# Fitting a small sheet against an integrase domain

How does a binder cover greasy methionine, leucine and tyrosine side chains when charged residues lie right beside them? That is the problem at this largely helical site on a phage integrase SAM-like domain-containing protein from Chromohalobacter beijerinckii. The starting minibinder has 63 residues and meets it with three β-strands. All structures and binding outcomes here come from computer prediction, with nothing measured in the laboratory.

Target sequence: MYDVSFLELVSRYAADKHLRPKSVSTYTAVVRLFRRYLGHEAYPSMVTRPMVIEWRTSIIRTPARPDGITEASWNNYVRHLKALYNFGIKHQLIACSHNPFLEVSVKQPKAPKKSLQPLQR

Starting binder: MTEEEKEYYSEEIRKLYESKGIKVRRVIFLEYNGEELVFVFFDGIAKNYKLKDMKEEIKKFQQ

A model of the two together, with the target as the first chain:
């Protein structure tokens, strides 16, 4: 069973996509935040959707956790980790066929758009 | 593990940490590379253990 580390996954993804240094830094920061939460011994194929939801619950801003992150920041973390998992699964760098970051984004408060036709553009 | 075993060990883990004043948000069991693991989720952090080591800690607590 092959499971590269999260940081190696970022390195491989960055090389494959020819990411600019700022993008590499962003992916690395998100991965380090997640690794800190799960522990350094955790590898990508250990992660399940319930674990991701527990992470979401533990870091999103609430009255009890006023230093928590916004829904927009959470959705941004999800976007980055989802991409890494899709890449790792596609290239057989991780030993799982599931992406635990699918459908874990949250709604952001938005003002209604009154004149916009749905998805005609 | 059976669902009954998961329920039993989840409750025993909760009791263990409650005795230390630590709230457990969730317990998740999984197998990785032939080894049974347990993840214990606290507020803001998770910790993972080999299931056999956690069972030993539970036995010590029950004595």
């Amino acid at each position: 069973m092959y499971d590269v580390s999260f940081l190696e996954l970022v390195s491989r993804y960055a090389a494959d996509k020819h990411l600019r240094p700022k993008s590499v830094s962003t992916y690395t920061a998100v991965v380090r935040l997640f690794r800190r939460y799960l522990g350094h011994e955790a590898y990508p194929s250990m992660v399940t959707r319930p674990m991701v939801i527990e992470w979401r619950t533990s870091i999103i801003r609430t009255p009890a956790r006023p230093d928590g992150i916004t829904e927009a920041s959470w959705n941004n973390y999800v976007r980055h980790l989802k991409a890494l998992y899709n890449f790792g699964i596609k290239h057989q760098l991780i030993a799982c066929s599931h992406n635990p970051f699918l459908e874990v984004s949250v709604k952001q408060p938005k003002a209604p758009k009154k004149s916009l036709q749905p998805l005609q553009r | 593990m059976t669902e009954e075993e998961k329920e039993y060990y989840s409750e025993e883990i909760r009791k263990l940490y409650e005795s230390k004043g630590i709230k457990v948000r969730r317990v998740i069991f999984l197998e990785y590379n032939g080894e049974e693991l347990v993840f214990v989720f606290f507020d803001g952090i998770a910790k993972n253990y080999k299931l056999k080591d956690m069972k030993e800690e539970i036995k010590k607590f029950q004595q």

Each design is compared with the baseline, the best binder up to that point.

## The strands and the loop beside them

Binder Arg26, on the first strand, rests against target Glu54, while Ala46, on the third, makes a backbone-to-backbone hydrogen bond with target Tyr37. Would R26Y+A46V loosen the grip?

Yes, the predicted grip is far looser, with no reliable binding position. Losing a positive charge near Glu54 or crowding the backbone bond could each be responsible.

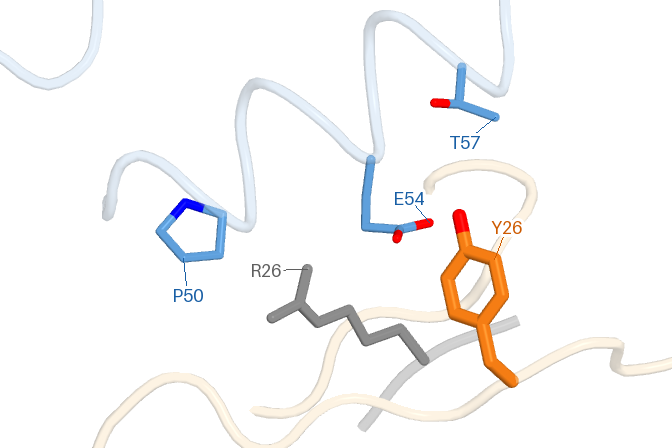
R26Y is overlaid on the earlier pose near target Pro50, Glu54 and Thr57, with the old side chain gray, the new orange and target residues blue. Dashes in these pictures mark polar contacts in a single prediction; the text counts only contacts that most of the models share.

Binder Tyr32 hydrogen-bonds to target Asp3 and touches Ser45 and Met46; Phe41, on the second strand, lies against target Tyr37, Met51 and Glu54. Is Y32E+F41W stronger, weaker or unchanged?

Much weaker, by prediction, and its placement is uncertain. Glutamate may repel Asp3, and tryptophan may be too large, but the effects cannot be separated.

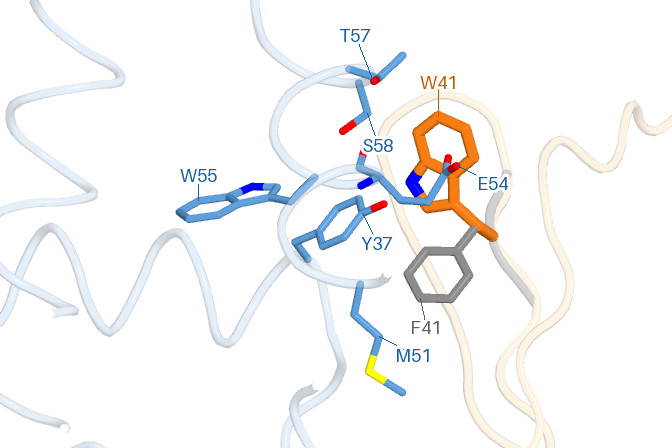
F41W is overlaid on the earlier pose beside target Tyr37, Met51 and Glu54.

Binder Asp43, in a loop, only grazes target Arg65. Is D43Y worth making for tighter binding?

Probably not; predicted binding is about the same, and the baseline stays. The tyrosine finds no lasting partner, although binder Ala46 now touches target Leu38. The acid seems to contribute little.

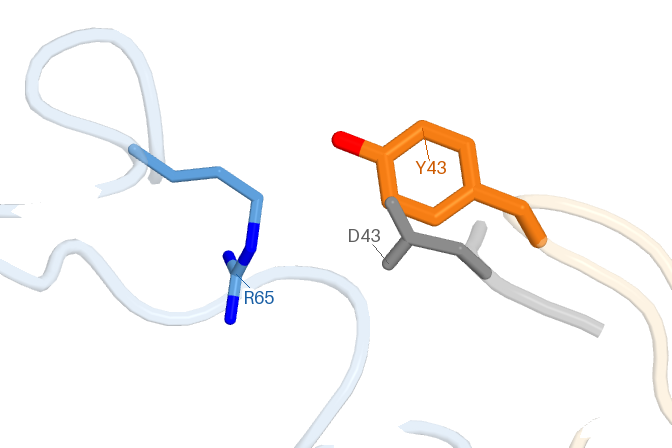
D43Y is shown with target Arg65.

Binder Leu30 brushes target Met46 and Met51, and Tyr32 bonds to target Asp3. Would L30F+Y32F lose grip?

Yes, the modelled grip loosens, and no dependable pose emerges. Phenylalanine lacks the hydroxyl to bond with Asp3, though extra bulk at position 30 could also be responsible.

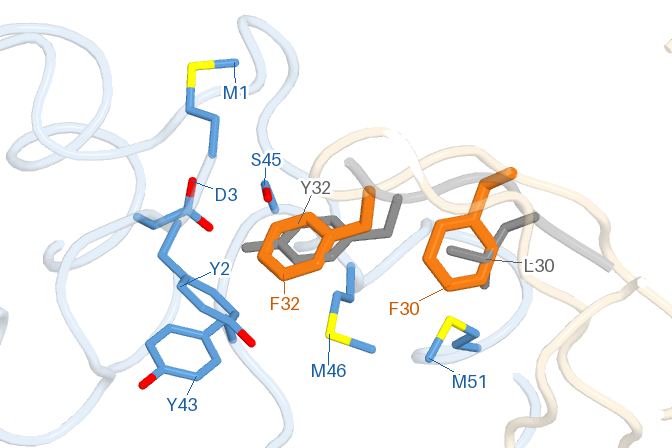
L30F+Y32F is shown with target Asp3, Tyr43, Met46 and Met51.

Binder Ala46 meets target Tyr37 through its backbone. Does A46D belong with the stronger, weaker or unchanged binders?

With the weaker, as computed, and its position on the target is unclear. Close backbone pairing probably leaves little room for a larger side chain, particularly a charged one that needs water.

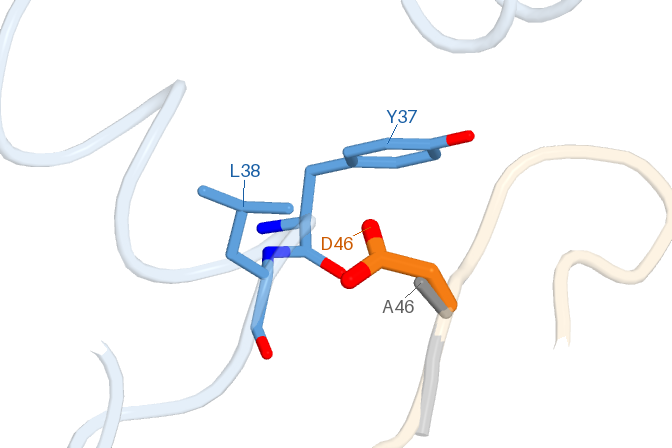
A46D is overlaid on the earlier pose near target Tyr37 and Leu38.

## The two flanks of the sheet

Binder Asn48, on the third strand, hardly reaches target Leu38. Does N48M merit synthesis?

Yes, predicted binding is far tighter, and this becomes the baseline. Met48 lies against target Glu41 and Met46. Binder Phe39 and Ala46 gain contact with target Leu38, and binder Asn33 hydrogen-bonds to the backbone of target Met1. A flexible nonpolar chain probably extends the greasy interface where a short amide could not.

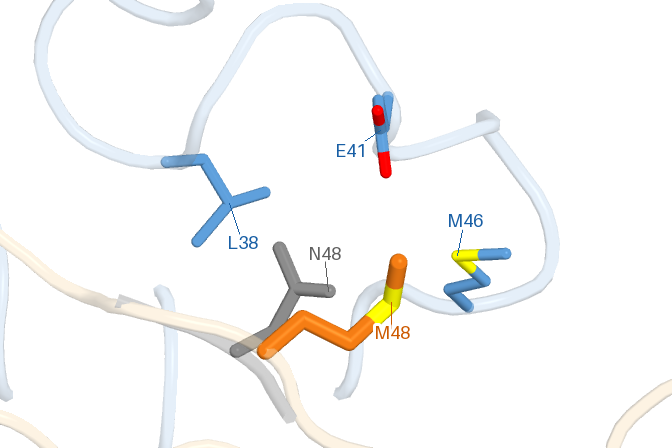
N48M is shown with target Leu38, Glu41 and Met46.

Binder Arg25, on the first strand, lies against target Glu54 and forms a salt bridge with it. Would R25P weaken the hold?

Yes, greatly, in the prediction, which settles on no clear arrangement. Proline removes the positive charge and may also distort the strand.

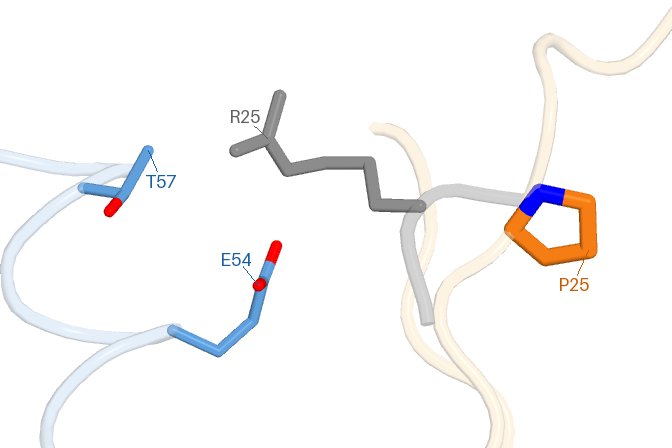
R25P is overlaid on the earlier pose near target Glu54 and Thr57.

Binder Arg25 pairs with target Glu54, and Ala46 now touches target Leu38 besides bonding to Tyr37. Is R25K+A46F stronger, weaker or the same?

It is computed to be far weaker, without a trustworthy pose. Lysine keeps the charge, so crowding by phenylalanine is a plausible cause, but arginine's reach may matter too.

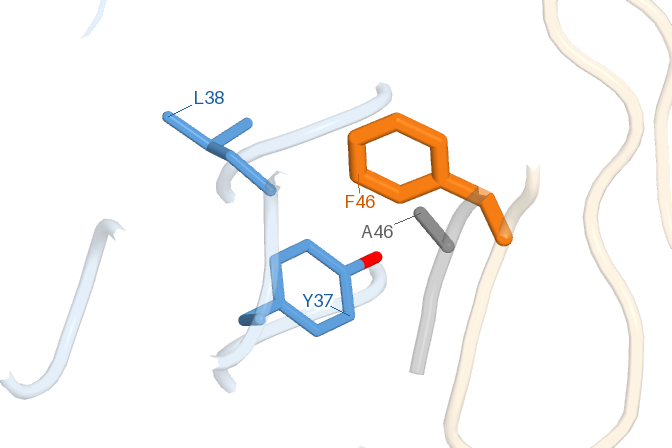
A46F is shown with target Tyr37 and Leu38.

Binder Ile45, in the loop, skims target Arg36 and Tyr37. Is I45R worth making?

Likely so: predicted binding improves, and the mutation joins the baseline. Arg45 only grazes target Tyr37. Binder Arg25 keeps its salt bridge but lies less closely against target Glu54, and binder Asn33 loses its bond to target Met1. These contacts do not explain the gain; a polar residue may simply suit this spot.

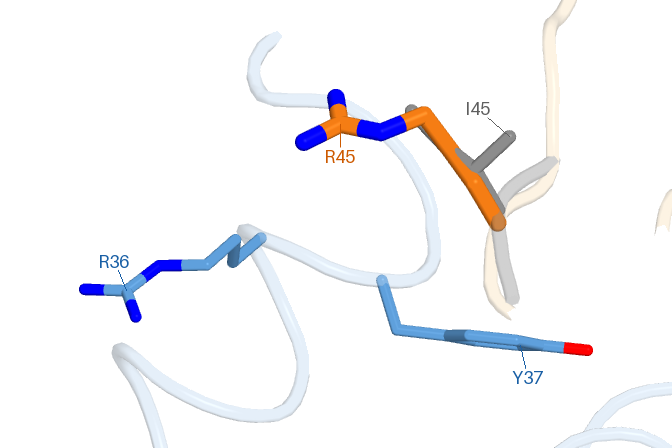
I45R is shown with target Arg36 and Tyr37.

## The sheet's face and its border

Binder Ile28 covers target Pro50 and Met51, while Leu37 lightly touches target Met46. Would I28V+L37I lose grip?

Yes, the expected grip is looser. Val28 reaches only Met51, and Ile37 has no consistent partner. Binder Arg26 and Asp43 gain salt bridges with target Glu54 and Arg65, respectively, and binder Tyr32 meets target Tyr43. These apparently cannot offset the thinner nonpolar cover.

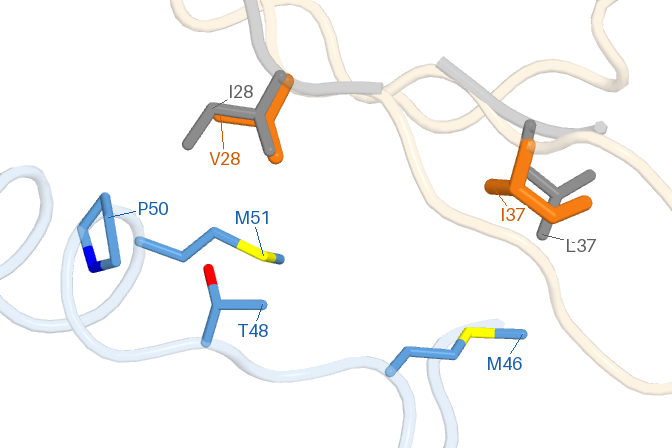
I28V+L37I is shown with target Met46, Pro50 and Met51.

Binder Phe39, on the second strand, nestles among target Leu38, Ala42, Met46 and Met51. Is F39M stronger, weaker or unchanged?

Far weaker, by prediction. Met39 keeps only Leu38 and Met51, and binder Ala46 loses target Leu38. Binder Leu30 and Met48 pick up target Met51 and Ala42, respectively, yet a slender chain seems a poor substitute for a broad ring.

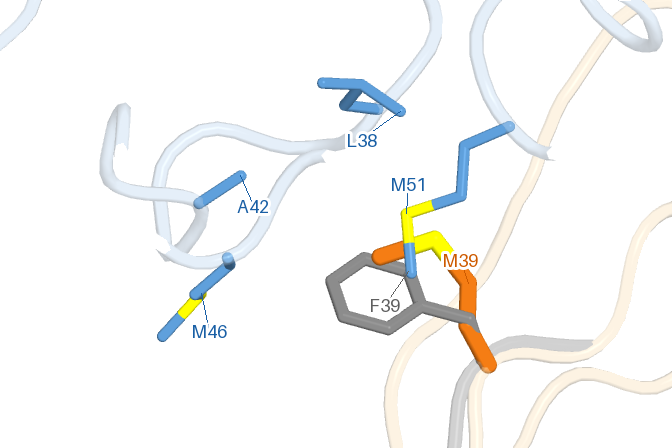
F39M is shown with target Leu38, Ala42, Met46 and Met51.

Binder Arg25 still forms its salt bridge with target Glu54. Is R25E a candidate for tighter binding?

No, it probably binds much worse, and its modelled placement is unreliable. Attraction to Glu54 would become repulsion. Together with the proline result, this suggests that the salt bridge matters.

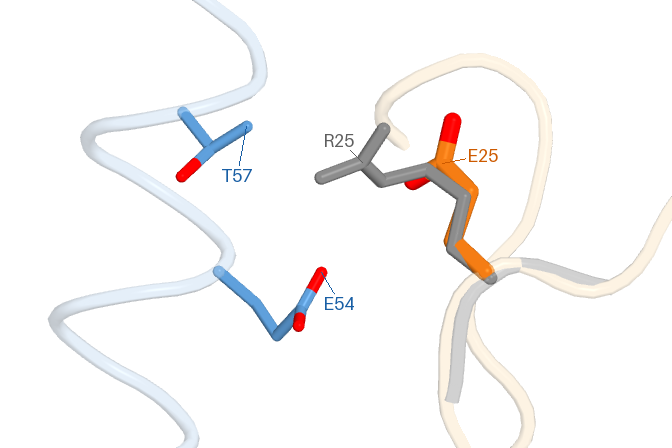
R25E is overlaid on the earlier pose near target Glu54 and Thr57.

In the binder's loop, Gly44 brushes target Tyr37 and Ser58, and Arg45 brushes Tyr37. Would G44L+R45K loosen the grip?

No, the predicted grip tightens, and both mutations enter the baseline. Leu44 grazes target Tyr37, Ser58 and Arg65, while Lys45 grazes Arg36 and Tyr37. Such faint contacts leave the gain unexplained, and neither mutation can be credited alone.

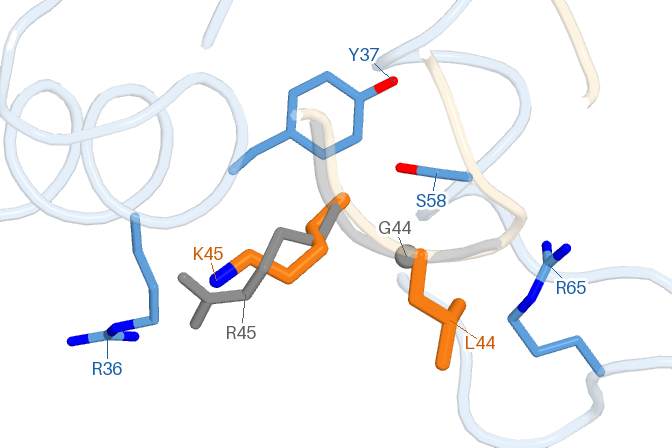
G44L+R45K is shown with target Arg36, Tyr37, Ser58 and Arg65.

## From the target's methionines to its Arg65

Binder Leu30 now rests on target Met46. Is L30M stronger, weaker or unchanged?

Essentially unchanged, as computed, so leucine stays. Met30 reaches target Met51 as well as Met46, but either nonpolar chain seems adequate here.

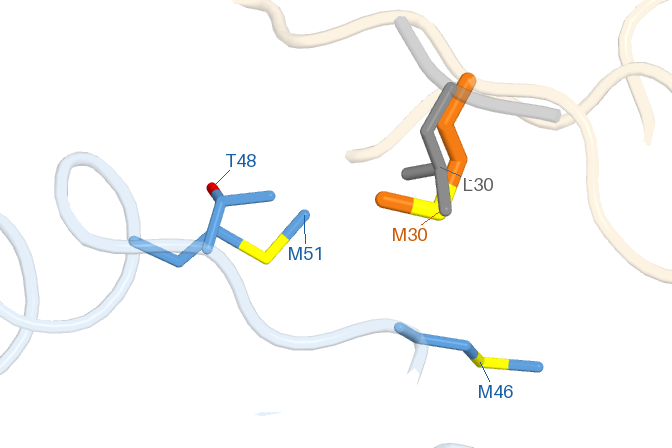
L30M is shown with target Met46, Thr48 and Met51.

Binder Phe41 contacts target Tyr37, Leu38, Met51 and Glu54. Is F41L worth synthesizing?

No, it is expected to bind far worse. Leu41 retains only Glu54. Binder Arg26 slips from target Glu54, Phe39 leaves target Met46, and Tyr32 loses its bond to target Asp3, although binder Asn33 meets target Tyr2. The ring probably seats the whole sheet.

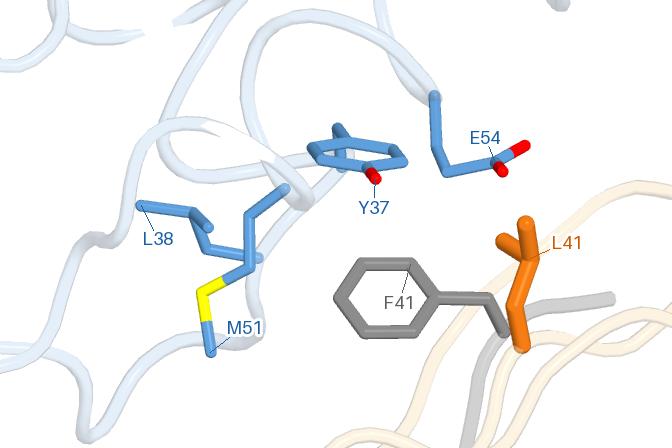
F41L is shown with target Tyr37, Leu38, Met51 and Glu54.

Binder Ile28 sits on target Pro50 and Met51, and Phe41 spans target Tyr37, Leu38, Met51 and Glu54. Would I28L+F41W lose grip?

Yes, the predicted loss is large, with no convincing pose. Both designs containing Trp41 fare badly, which hints at limited room, but each carries a second mutation.

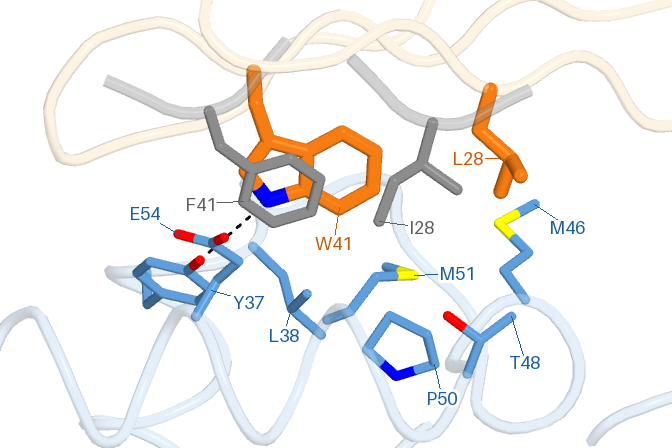
I28L+F41W is shown with target Tyr37, Pro50, Met51 and Glu54.

Binder Leu37 lies on target Met46, and Phe39 touches target Leu38, Ala42, Met46 and Met51. Is L37R+F39I stronger, weaker or the same?

Much weaker, in the model. Arg37 still meets Met46, but Ile39 keeps only Met51. Binder Phe41 loses target Leu38, and Met48 loses target Glu41. Removing the ring is a likely cause, as with F39M, though the new charge may contribute.

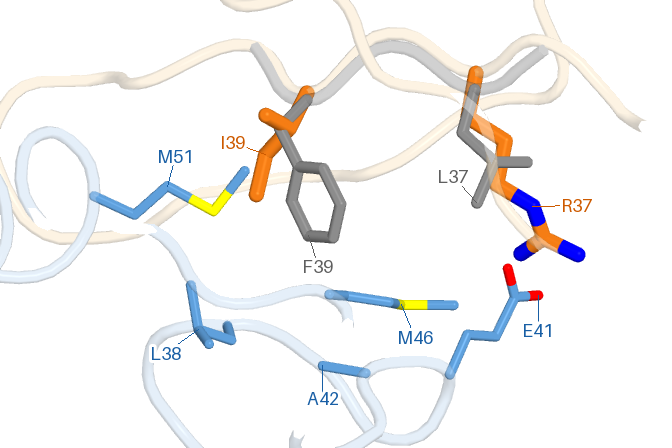
L37R+F39I is shown with target Leu38, Ala42, Met46 and Met51.

Binder Asp43 makes glancing contact with target Ser58 and Arg65. Is D43T worth making?

Probably not; computed binding looks unchanged, so aspartate stays. Thr43 skims only Ser58, and binder Leu37 loses target Met46. As with D43Y, this position appears tolerant.

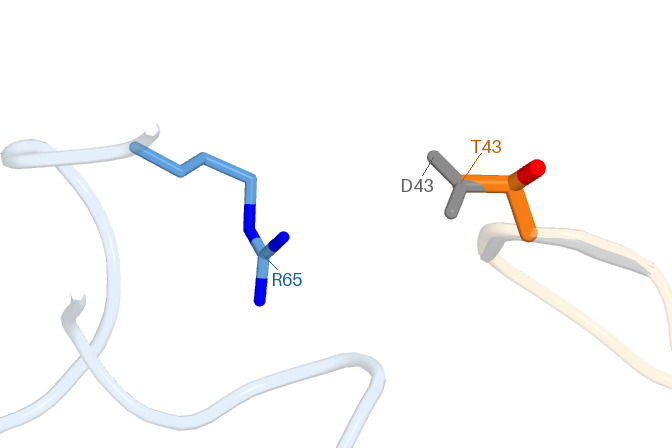
D43T is shown with target Arg65.

## The interface as a whole

The best design carries G44L+I45K+N48M relative to the start. It is predicted to bind far better, with a confidently modelled interface.

Final binder: MTEEEKEYYSEEIRKLYESKGIKVRRVIFLEYNGEELVFVFFDLKAKMYKLKDMKEEIKKFQQ

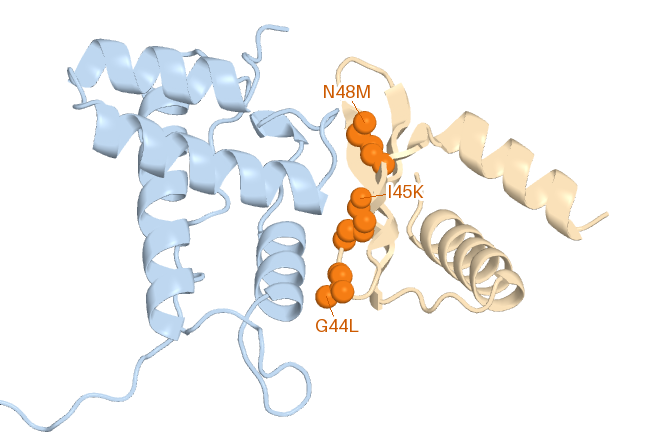
The final complex shows the target in pale blue, the binder in pale orange and side chains that differ from the start as orange spheres.

What does this target want? The predictions favor phenylalanines at binder positions 39 and 41, covering target Tyr37, Leu38, Ala42, Met46 and Met51. Methionine at binder position 48 extends that cover toward target Glu41 and gives the largest gain. Binder Ile28, Leu30 and Leu37 supply a nonpolar border, with methionine also tolerated at 30.

Among the polar contacts, the predictions favor binder Arg25 opposite target Glu54, and a small alanine at binder position 46, where the backbone bonds to target Tyr37. Binder Arg26 and Tyr32 are sensible to keep, though neither is changed alone. In the binder's loop, position 43 is permissive, while a basic residue at 45 is favored, best as lysine alongside Leu44.

The predictions argue against trading either phenylalanine for a smaller aliphatic chain, placing an acid at binder position 25 or 46, or putting proline at 25. Extra bulk at 41 or 46 also looks unfavorable, though that evidence comes mostly from paired mutations.